Scientist: The target is coatomer subunit gamma-2, and the binder is a small designed protein. Both sequences come first.

Target: MLINLSFSLTKDMTGKEDVYRGPAIRALCRITDGTMLQAIERYMKQAIVDKVSSVSSSALVSSLHMMKISYDVVKRWINEAQEAASSDNIMVQYHALGVLYHLRKNDRLAVSKMLNKFTKCGLKSQFAYCMLIRIASRLLRESEDG

Starting binder: GDDDDDDDRRRRRRRSLYRIIARLAFQLLRDLARASRDDDDDYRFFMRNDRRALRSVARIAARAFRYLKREDDQ

Computed backbone of the complex, before any changes:
């Protein structure tokens, strides 16, 4: 039953109808387990960099949830998240940065490099600026606490 | 000694983080001023959904500006 539903949702997420693709990704996220996550990885990577902002935004939000299921699988699409972080869409950029941060958050050096990179290249999203400022502030407080 | 090197490294990291915060805050304020003049859809969406974050960010930015001014005065 779950396999048939997952197959149907995978078909919708790769279909022509943009209105169905985003919702299908989000629904697939709710029922995915570790085995299924590996099976749909290719479609998730494609969705993250999709031209349609609602699709890529849905894929990035779902990636945050799927990271709890398998960090190692989601880590493999970090390059797609990096590409999406350059999006002209304010929510796609914001969610892409969220994915990149959470993949790196236990590596203080990697987070610092991320902050430097995006400070230099500029951002389209006011949400993203706020996120990066808060991240930098957290690193600063951690530095002060020792 | 090694203790002095660690303190210097920690001090440099703190200064670097404050500089990053100040630059991001300046870029944010510039972009908000531009968007406000244009009253575009992205500005309205942001102001509706993230006003509390702006107050938090403003406090963080003010601390960064004060820190960096003190460093310049010395």
């Amino acid at each position: 039953m779950l396999i048939n539903l997952s197959f149907s949702l995978t078909k919708d997420m790769t279909g022509k109808e943009d209105v169905y693709r985003g919702p299908a990704i989000r629904a697939l996220c709710r029922i995915t387990d570790g085995t299924m996550l590996q099976a749909i990885e290719r479609y998730m990577k494609q969705a993250i960099v999709d031209k349609v902002s609602s699709v890529s935004s849905s894929a990035l939000v779902s990636s945050l949830h799927m990271m709890k299921i398998s960090y190692d699988v989601v880590k493999r699409w970090i390059n797609e998240a990096q590409e999406a972080a350059s999006s002209d869409n304010i929510m796609v950029q914001y969610h892409a940065l969220g994915v990149l941060y959470h993949l790196r958050k236990n590596d203080r050096l990697a987070v610092s490099k991320m902050l430097n990179k995006f400070t230099k290249c500029g951002l389209k999203s006011q949400f993203a600026y706020c996120m990066l400022i808060r991240i930098a502030s957290r690193l600063l407080r951690e530095s002060e606490d020792g | 000694g090694d203790d002095d090197d660690d303190d210097d490294r920690r001090r440099r990291r703190r200064r670097s983080l404050y500089r990053i915060i100040a630059r991001l805050a300046f870029q944010l304020l510039r972009d908000l001023a531009r968007a406000s003049r244009d009253d575009d859809d992205d500005y309205r969406f942001f102001m509706r959904n993230d006003r509390r974050a702006l107050r938090s960010v403003a406090r963080i930015a003010a601390r960064a500006f004060r820190y960096l001014k003190r460093e310049d005065d010395q």

Every structure and every binding outcome we discuss is a computed prediction, with no experiment behind it. The first mutation is V57->H, in the binder's second helix. V57 touches the target's C130 and I133. Does V57->H strengthen the binding of the binder to the target?

Colleague: No, predicted binding gets much weaker, so the starting design stays the incumbent. The model finds no reliable placement for H57. A likely reason is polarity: histidine is a poorer match than valine for a spot beside C130 and I133.

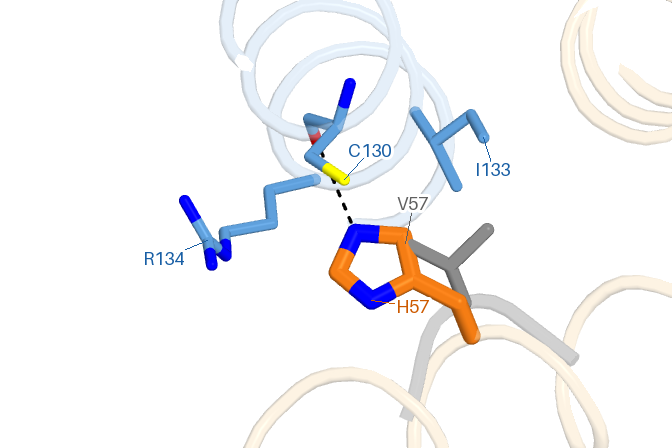
V57->H in close-up, with the old side chain gray, the new one orange, and target residues C130, I133 and R134 blue. Only one of the repeated predictions is pictured each time, with dashes for its possible hydrogen bonds; the discussion ignores those that don't recur across predictions.

Scientist: Now L28->K/F45->L/F46->L. L28, in the binder's first helix, lies against the target's Q126 and Y129. On the second helix, F45 meets M91 and F127, while F46 meets Q126, F127 and C130. I'm tempted to drop this design from the panel. Would that mean missing a better binder?

Colleague: No, drop it; predicted binding declines sharply and the incumbent stands. None of the three new side chains gets a dependable position. The swap puts a charge in a largely greasy contact and removes two aromatic rings, which probably hurts, but nothing here separates the three mutations.

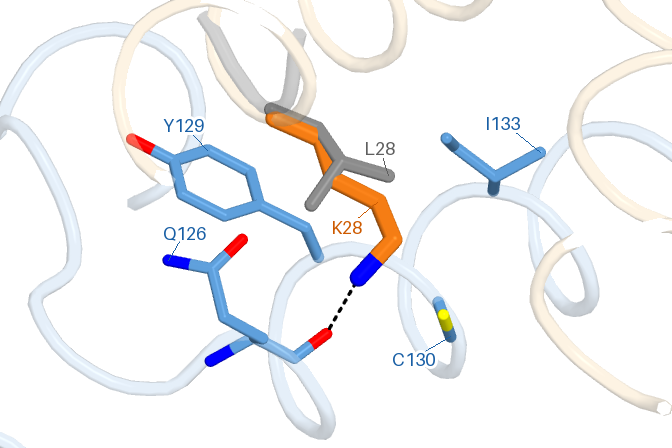
L28->K in close-up, with target residues Q126, Y129, C130 and I133.

Scientist: Take D42->I, at the start of the second helix. D42 touches the target's I90. Does the D42->I variant bind the target more tightly than the incumbent does?

Colleague: No, it is predicted to bind less tightly, though the drop is not among the severe ones. The incumbent is unchanged. I42 still touches I90, and isoleucine against isoleucine looks compatible, so the contacts don't explain the loss.

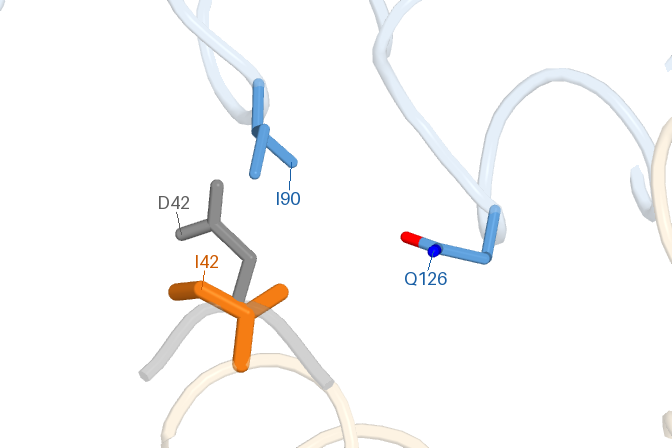
D42->I in close-up, with target residues I90 and Q126.

Scientist: Next is R10->M/L17->Y/Y18->H, all in the first helix. R10 only grazes the target's S143, L17 sits against A136, L139 and L140, and Y18 touches L140. If these were made, would binding to the target suffer?

Colleague: No, binding is predicted to improve, and this design becomes the incumbent. M10 now rests on S143. Y17 hydrogen-bonds to S112 while keeping L139 and L140, and H18 stays on L140. Nearby, the binder's R13 reaches R108, R14 reaches S143 and I21 reaches S137. Tyrosine can pair a greasy ring with a polar hydroxyl, which may suit this mixed surface, but the three mutations share the credit.

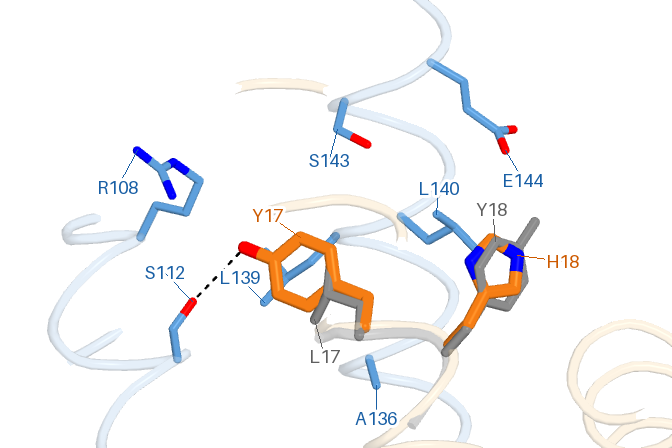
L17->Y and Y18->H in close-up, with target residues R108, S112, A136, L139, L140, S143 and E144.

Scientist: On that new incumbent, consider Q27->V in the first helix. Q27's side chain hydrogen-bonds to the backbone of the target's T119, and it also lies against Y129. Compare the Q27->V variant with the incumbent: which is predicted to bind the target more tightly?

Colleague: The incumbent, by a wide margin, so it stays. V27 still touches Y129, but the hydrogen bond to T119 is gone, as is R13's contact with R108. Valine's side chain cannot hydrogen-bond, and that is probably a large part of the cost.

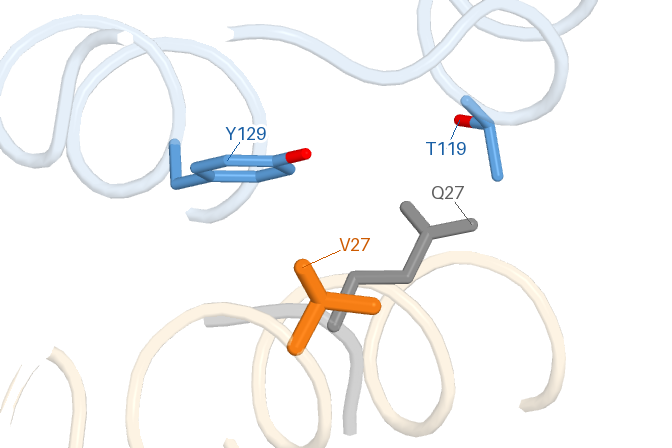
Q27->V in close-up, with target residues T119 and Y129.

Scientist: Here is L28->I, a single mutation at the first-helix leucine that touches the target's Q126 and Y129. Does it weaken binding?

Colleague: Yes, the predicted loss is large, and the incumbent holds. I28 has no trustworthy placement. Isoleucine is as greasy as leucine and about the same size, so polarity can't be the reason; the different branching of the side chain may be.

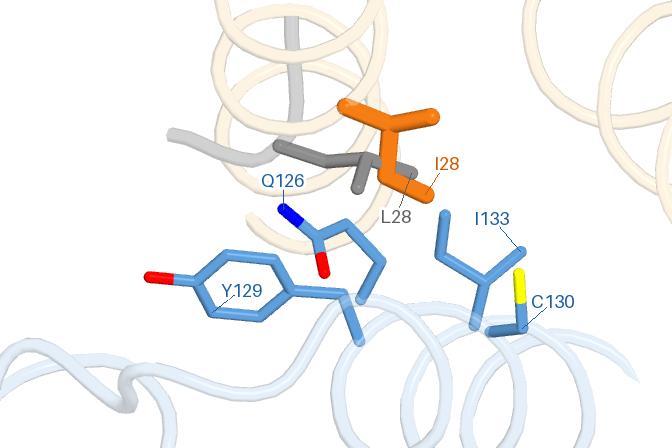
L28->I in close-up, with target residues Q126, Y129, C130 and I133.

Scientist: And L28->K/F45->L/D50->P? L28 touches the target's Q126 and Y129, F45 touches M91 and F127, and D50, also in the second helix, touches F127. Does this combination strengthen the binding of the binder to the target?

Colleague: No, predicted binding gets far weaker, and the incumbent remains. The model can't place any of the three with confidence. Proline tends to disrupt helices, so P50 is a plausible contributor, but the blame can't be divided among them.

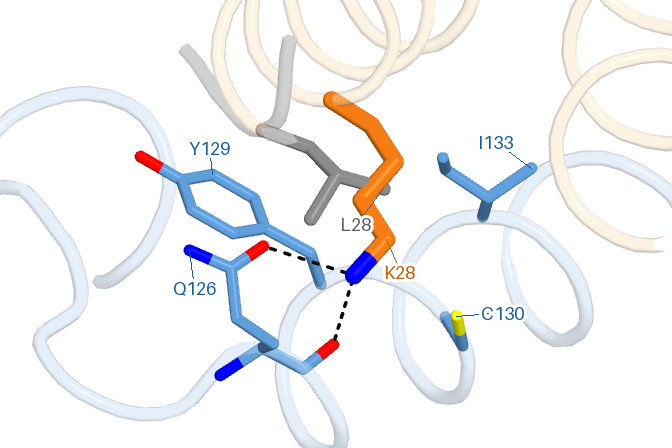
L28->K in close-up, with target residues Q126, Y129, C130 and I133.

Scientist: Staying at that leucine, L28->M also starts from contacts with the target's Q126 and Y129. I'm tempted to drop it from the panel. Would that mean missing a better binder?

Colleague: No, it is predicted to bind about the same, so the incumbent is kept. M28 holds Q126 and Y129 and adds C130. Elsewhere in the binder, I20 picks up N116 and T119, and D31 hydrogen-bonds to Y129. Methionine is greasy and similar in size to leucine, which probably lets it stand in, though the extra contacts bring no predicted gain.

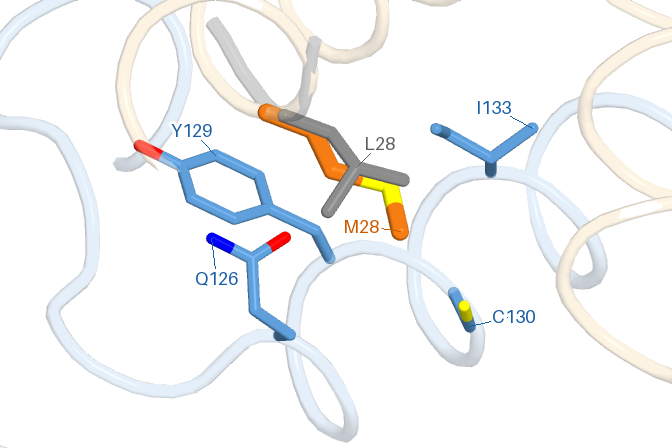
L28->M in close-up, with target residues Q126, Y129, C130 and I133.

Scientist: Then R23->W, in the first helix, where R23 lies against the target's T119. Does the R23->W variant bind the target more tightly than the incumbent does?

Colleague: No, less tightly by prediction, so the incumbent stays. W23 has only a marginal touch on T119. Y17 gains L115 but loses its hydrogen bond to S112, R13 loses R108, and I21 loses S137. The bulky ring probably fits poorly beside T119.

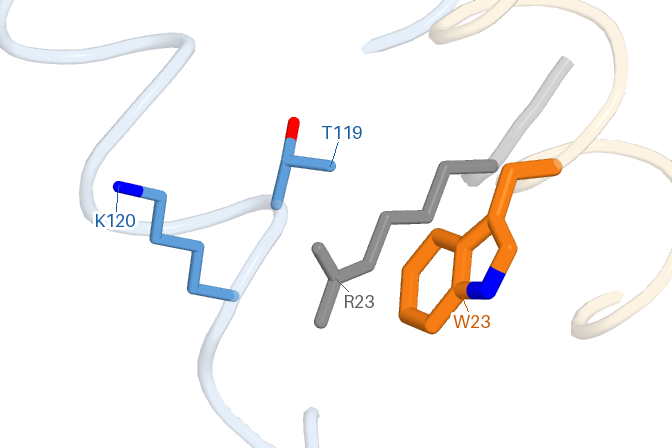
R23->W in close-up, with target residues T119 and K120.

Scientist: Try D31->L/S56->R. D31, in the first helix, just brushes the target's L123, Q126 and Y129. S56, in the second, has no steady contact. If both were made, would binding to the target suffer?

Colleague: No, it is predicted to improve, and this design is the new incumbent. L31 settles against Q126 and Y129. R56 lies along R134, even though the two carry like charges. I20 moves from L115 to N116 and T119, and L24 gains F118. Trading a charge for a greasy side chain beside Y129 is a plausible source of the gain, but R56's share is unknown.

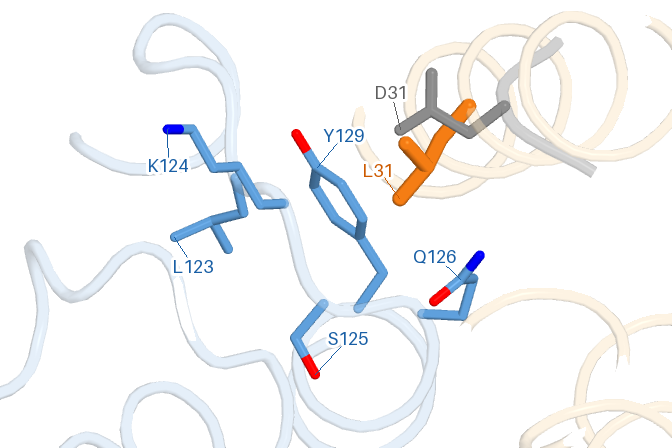
D31->L in close-up, with target residues L123, K124, S125, Q126 and Y129.

Scientist: With that background, L28->I can be asked again. L28 still touches the target's Q126 and Y129. Compare the L28->I variant with the incumbent: which is predicted to bind the target more tightly?

Colleague: The incumbent, again by a wide margin, and it stays. This time I28 has a clear position, against Y129 and C130 but no longer Q126. I20 shifts back to L115, losing N116 and T119, and I21 trades S137 for I133. Side-chain shape again looks the likeliest reason, since greasiness hardly changes.

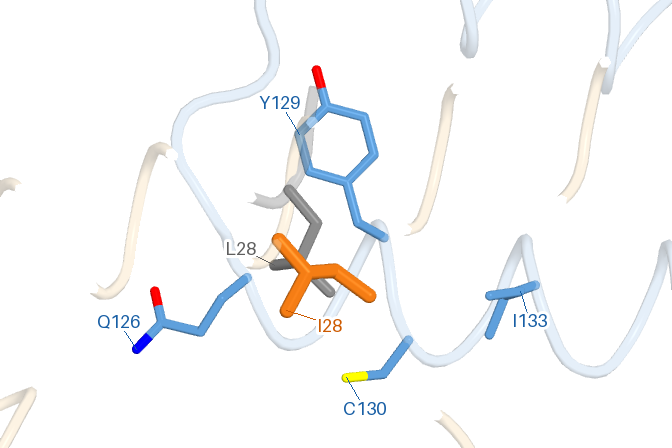
L28->I in the later design, in close-up with target residues Q126, Y129, C130 and I133.

Scientist: Consider L24->R/L31->Y/Y43->H. L24 sits among the target's F118, T119, Y129, L132 and I133; L31 touches Q126 and Y129; Y43, in the second helix, only skims Q126. Does this design weaken binding?

Colleague: Yes, heavily, by prediction, and the incumbent is retained. No new side chain has a believable placement. A charged arginine in L24's greasy surroundings is a likely problem, but the three mutations were never separated.

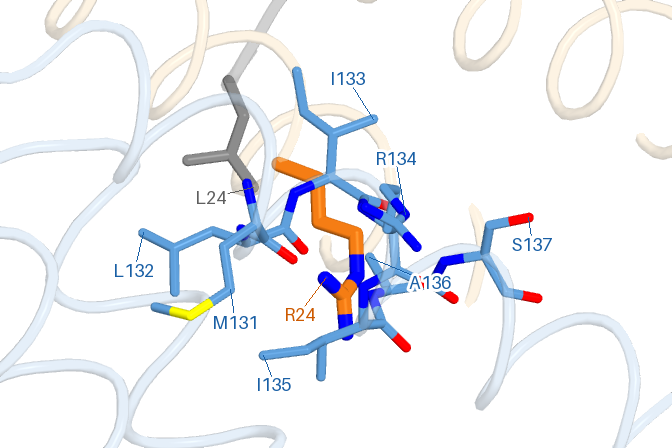
L24->R in close-up, the variant laid onto the earlier design's pose, with target residues M131, L132, I133, R134, I135, A136 and S137.

Scientist: What about L32->V/V57->S? L32, in the first helix, touches the target's Q126. V57, in the second, now touches C130, I133 and R134. Does the pair strengthen the binding of the binder to the target?

Colleague: No, predicted binding is much weaker, and the incumbent stands. V32 has no lasting contact, and S57 touches only Q126. I20 returns to L115 at the expense of N116 and T119, and L24 loses F118. On the other side, F46 gains I90 and M47 gains Q126. Both replacements are smaller, so lost greasy contact is a fair inference for the pair.

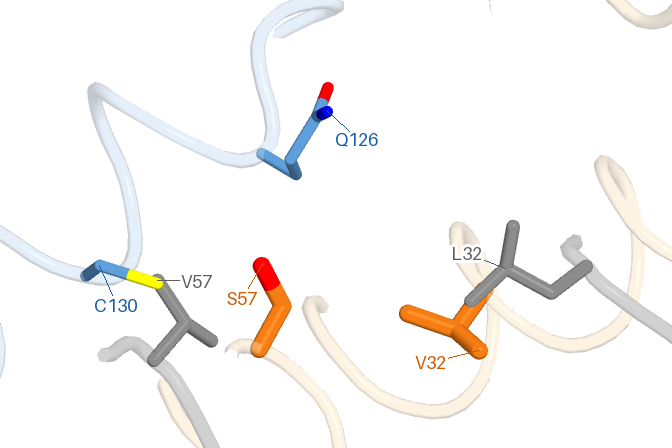
L32->V and V57->S in close-up, the old binder laid onto the new pose, with target residues Q126 and C130.

Scientist: Now I20->A/L24->Q/F46->Y. I20 touches the target's N116 and T119, L24 touches F118, T119, Y129, L132 and I133, and F46 touches Q126, F127 and C130. I'm tempted to drop this one from the panel. Would that mean missing a better binder?

Colleague: No, drop it; a steep decline is predicted, and the incumbent is untouched. The model can't settle any of the three. Together they shorten one greasy side chain and add polarity at two others, which probably costs binding, in unknown shares.

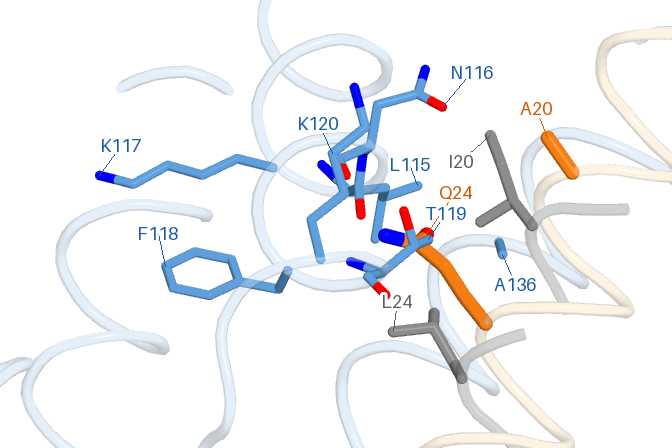
I20->A and L24->Q in close-up, the variant laid onto the earlier design's pose, with target residues L115, N116, K117, F118, T119, K120 and A136.

Scientist: Then I21->G/F46->H. I21, in the first helix, touches the target's A136 and S137, and F46 touches Q126, F127 and C130. Does this variant bind the target more tightly than the incumbent does?

Colleague: No, far less tightly by prediction, so the incumbent stays. Neither new residue is placed reliably. Glycine has no side chain to fill I21's place, and histidine is more polar than phenylalanine; either or both could be responsible.

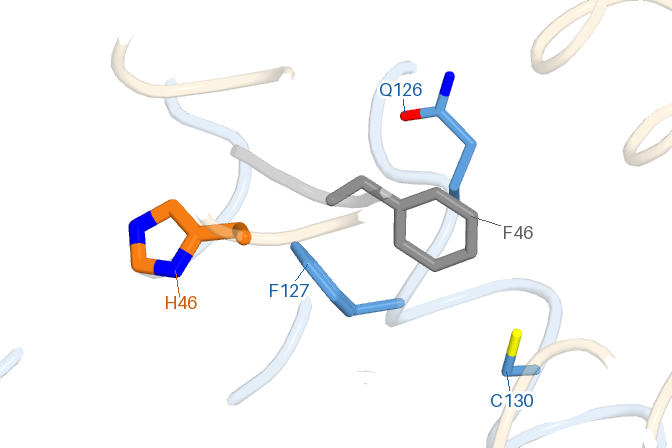
F46->H in close-up, with target residues Q126, F127 and C130.

Scientist: Here is R23->M/L28->R/L32->I, all in the first helix. R23 touches the target's T119, L28 touches Q126 and Y129, and L32 touches Q126. If these were made, would binding to the target suffer?

Colleague: Yes, severely, by prediction, and the incumbent holds. Yet the contacts look respectable: M23 keeps T119, I32 keeps Q126, and R28 hydrogen-bonds to Q126 while touching Y129 and C130. R14 even gains a salt bridge with E144. Against that, M10 loses S143 and Y17 loses its hydrogen bond to S112. These changes don't clearly account for so large a drop.

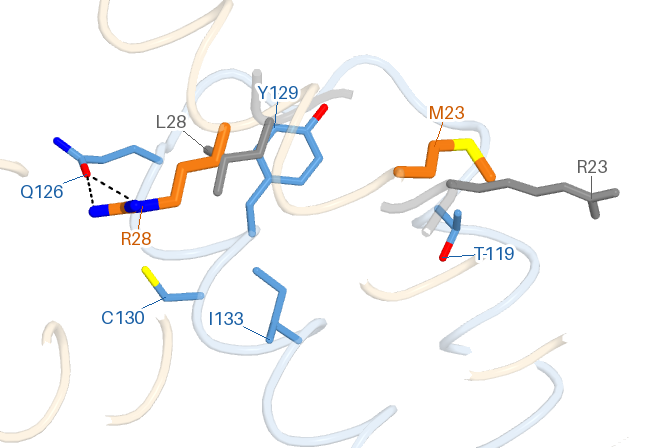
R23->M and L28->R in close-up, with target residues T119, Q126, Y129, C130 and I133.

Scientist: Back to the start of the first helix with M10->T/Y17->I/H18->W. M10 touches the target's S143. Y17 hydrogen-bonds to S112 and lies against L139, L140 and S143, while H18 touches L140. Compare this variant with the incumbent: which is predicted to bind the target more tightly?

Colleague: The incumbent, by a large margin, and it remains. T10 scarcely meets S143. I17 covers A136, L139 and L140 but has no hydrogen bond to S112, and W18 stays on L140. I20 also swaps N116 and T119 for L115. Isoleucine can't replace tyrosine's hydroxyl, which may matter, though the three mutations came together.

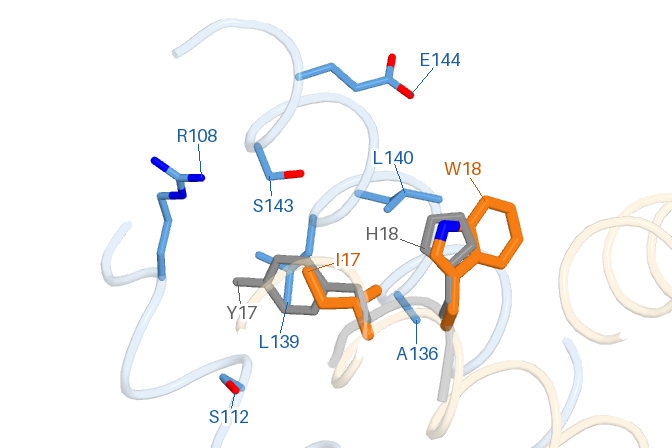
Y17->I and H18->W in close-up, with target residues R108, S112, A136, L139, L140, S143 and E144.

Scientist: And L28->G, alone, at the leucine touching the target's Q126 and Y129. Does it weaken binding?

Colleague: Yes, by a lot in the predictions, so the incumbent stays. G28 has just a faint contact with Y129, I20 loses N116 and T119, and L24 loses F118. Removing the greasy side chain altogether is the likely reason.

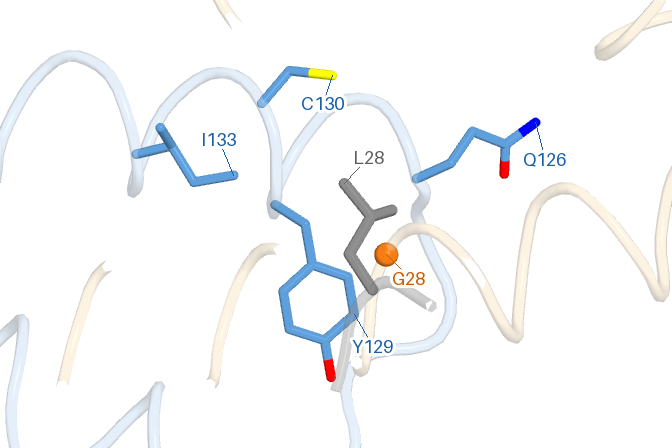
L28->G in close-up, with target residues Q126, Y129, C130 and I133.

Scientist: Consider D50->G, in the second helix, where D50 touches the target's F127. Does D50->G strengthen the binding of the binder to the target?

Colleague: Yes, predicted binding is stronger, and this design becomes the incumbent. G50 hardly meets F127, while the binder's A53 gains C130. Removing a charge from beside a greasy aromatic ring may help.

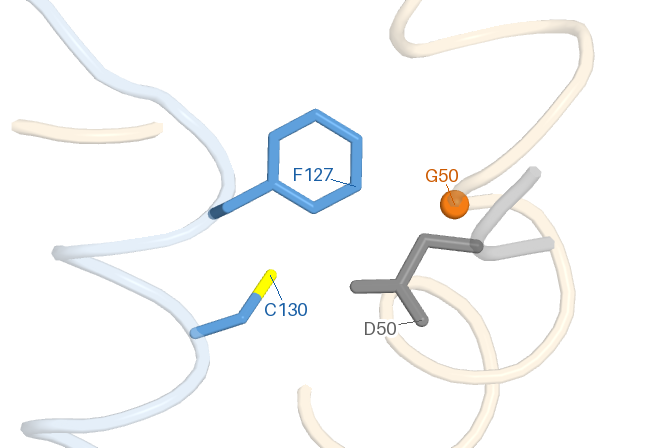
D50->G in close-up, with target residues F127 and C130.

Scientist: So which design is best overall?

Colleague: That one, carrying R10->M/L17->Y/Y18->H, D31->L/S56->R and D50->G. It is predicted to bind far better than the starting design.

Best design: GDDDDDDDRMRRRRRSYHRIIARLAFQLLRLLARASRDDDDDYRFFMRNGRRALRRVARIAARAFRYLKREDDQ

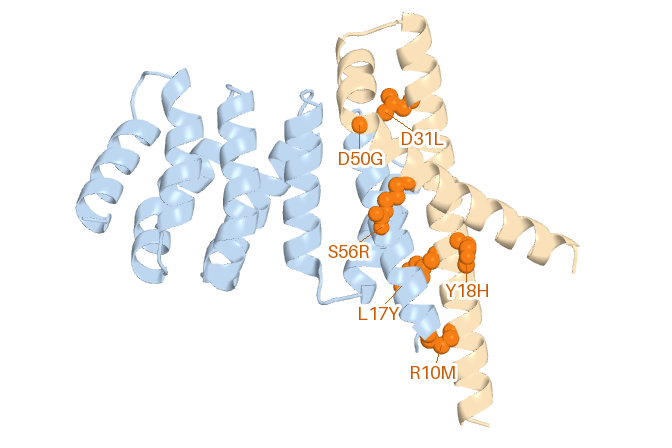
The whole final complex, with the target pale blue, the binder pale orange, and side chains that differ from the start as orange spheres.

Scientist: What does this target want from a binder, then?

Colleague: The predictions favor two helices presenting a mostly greasy face, with a few well-placed polar groups. Position 28, against the target's Q126 and Y129, is the best tested: keep leucine or methionine. Isoleucine and glycine each fail there alone, and lysine and arginine appear only in combinations that fail. At 57, near C130 and I133, keep valine; histidine alone is costly, and serine fails alongside another change.

Keep Q27 for its hydrogen bond to T119's backbone, and prefer R23 to tryptophan. Greasy side chains at 20, 21, 24, 32, 45 and 46 look worth keeping, but with less certainty, since they were changed only in groups. M10, Y17 and H18 are favored as a set near S112, L140 and S143, as is L31 with R56.

Charge needs judging place by place. Glycine is favored over aspartate at 50, beside F127, yet aspartate is favored over isoleucine at 42, beside I90. Above all, avoid polar or undersized replacements in the greasy core, and don't assume that a preserved contact means preserved binding.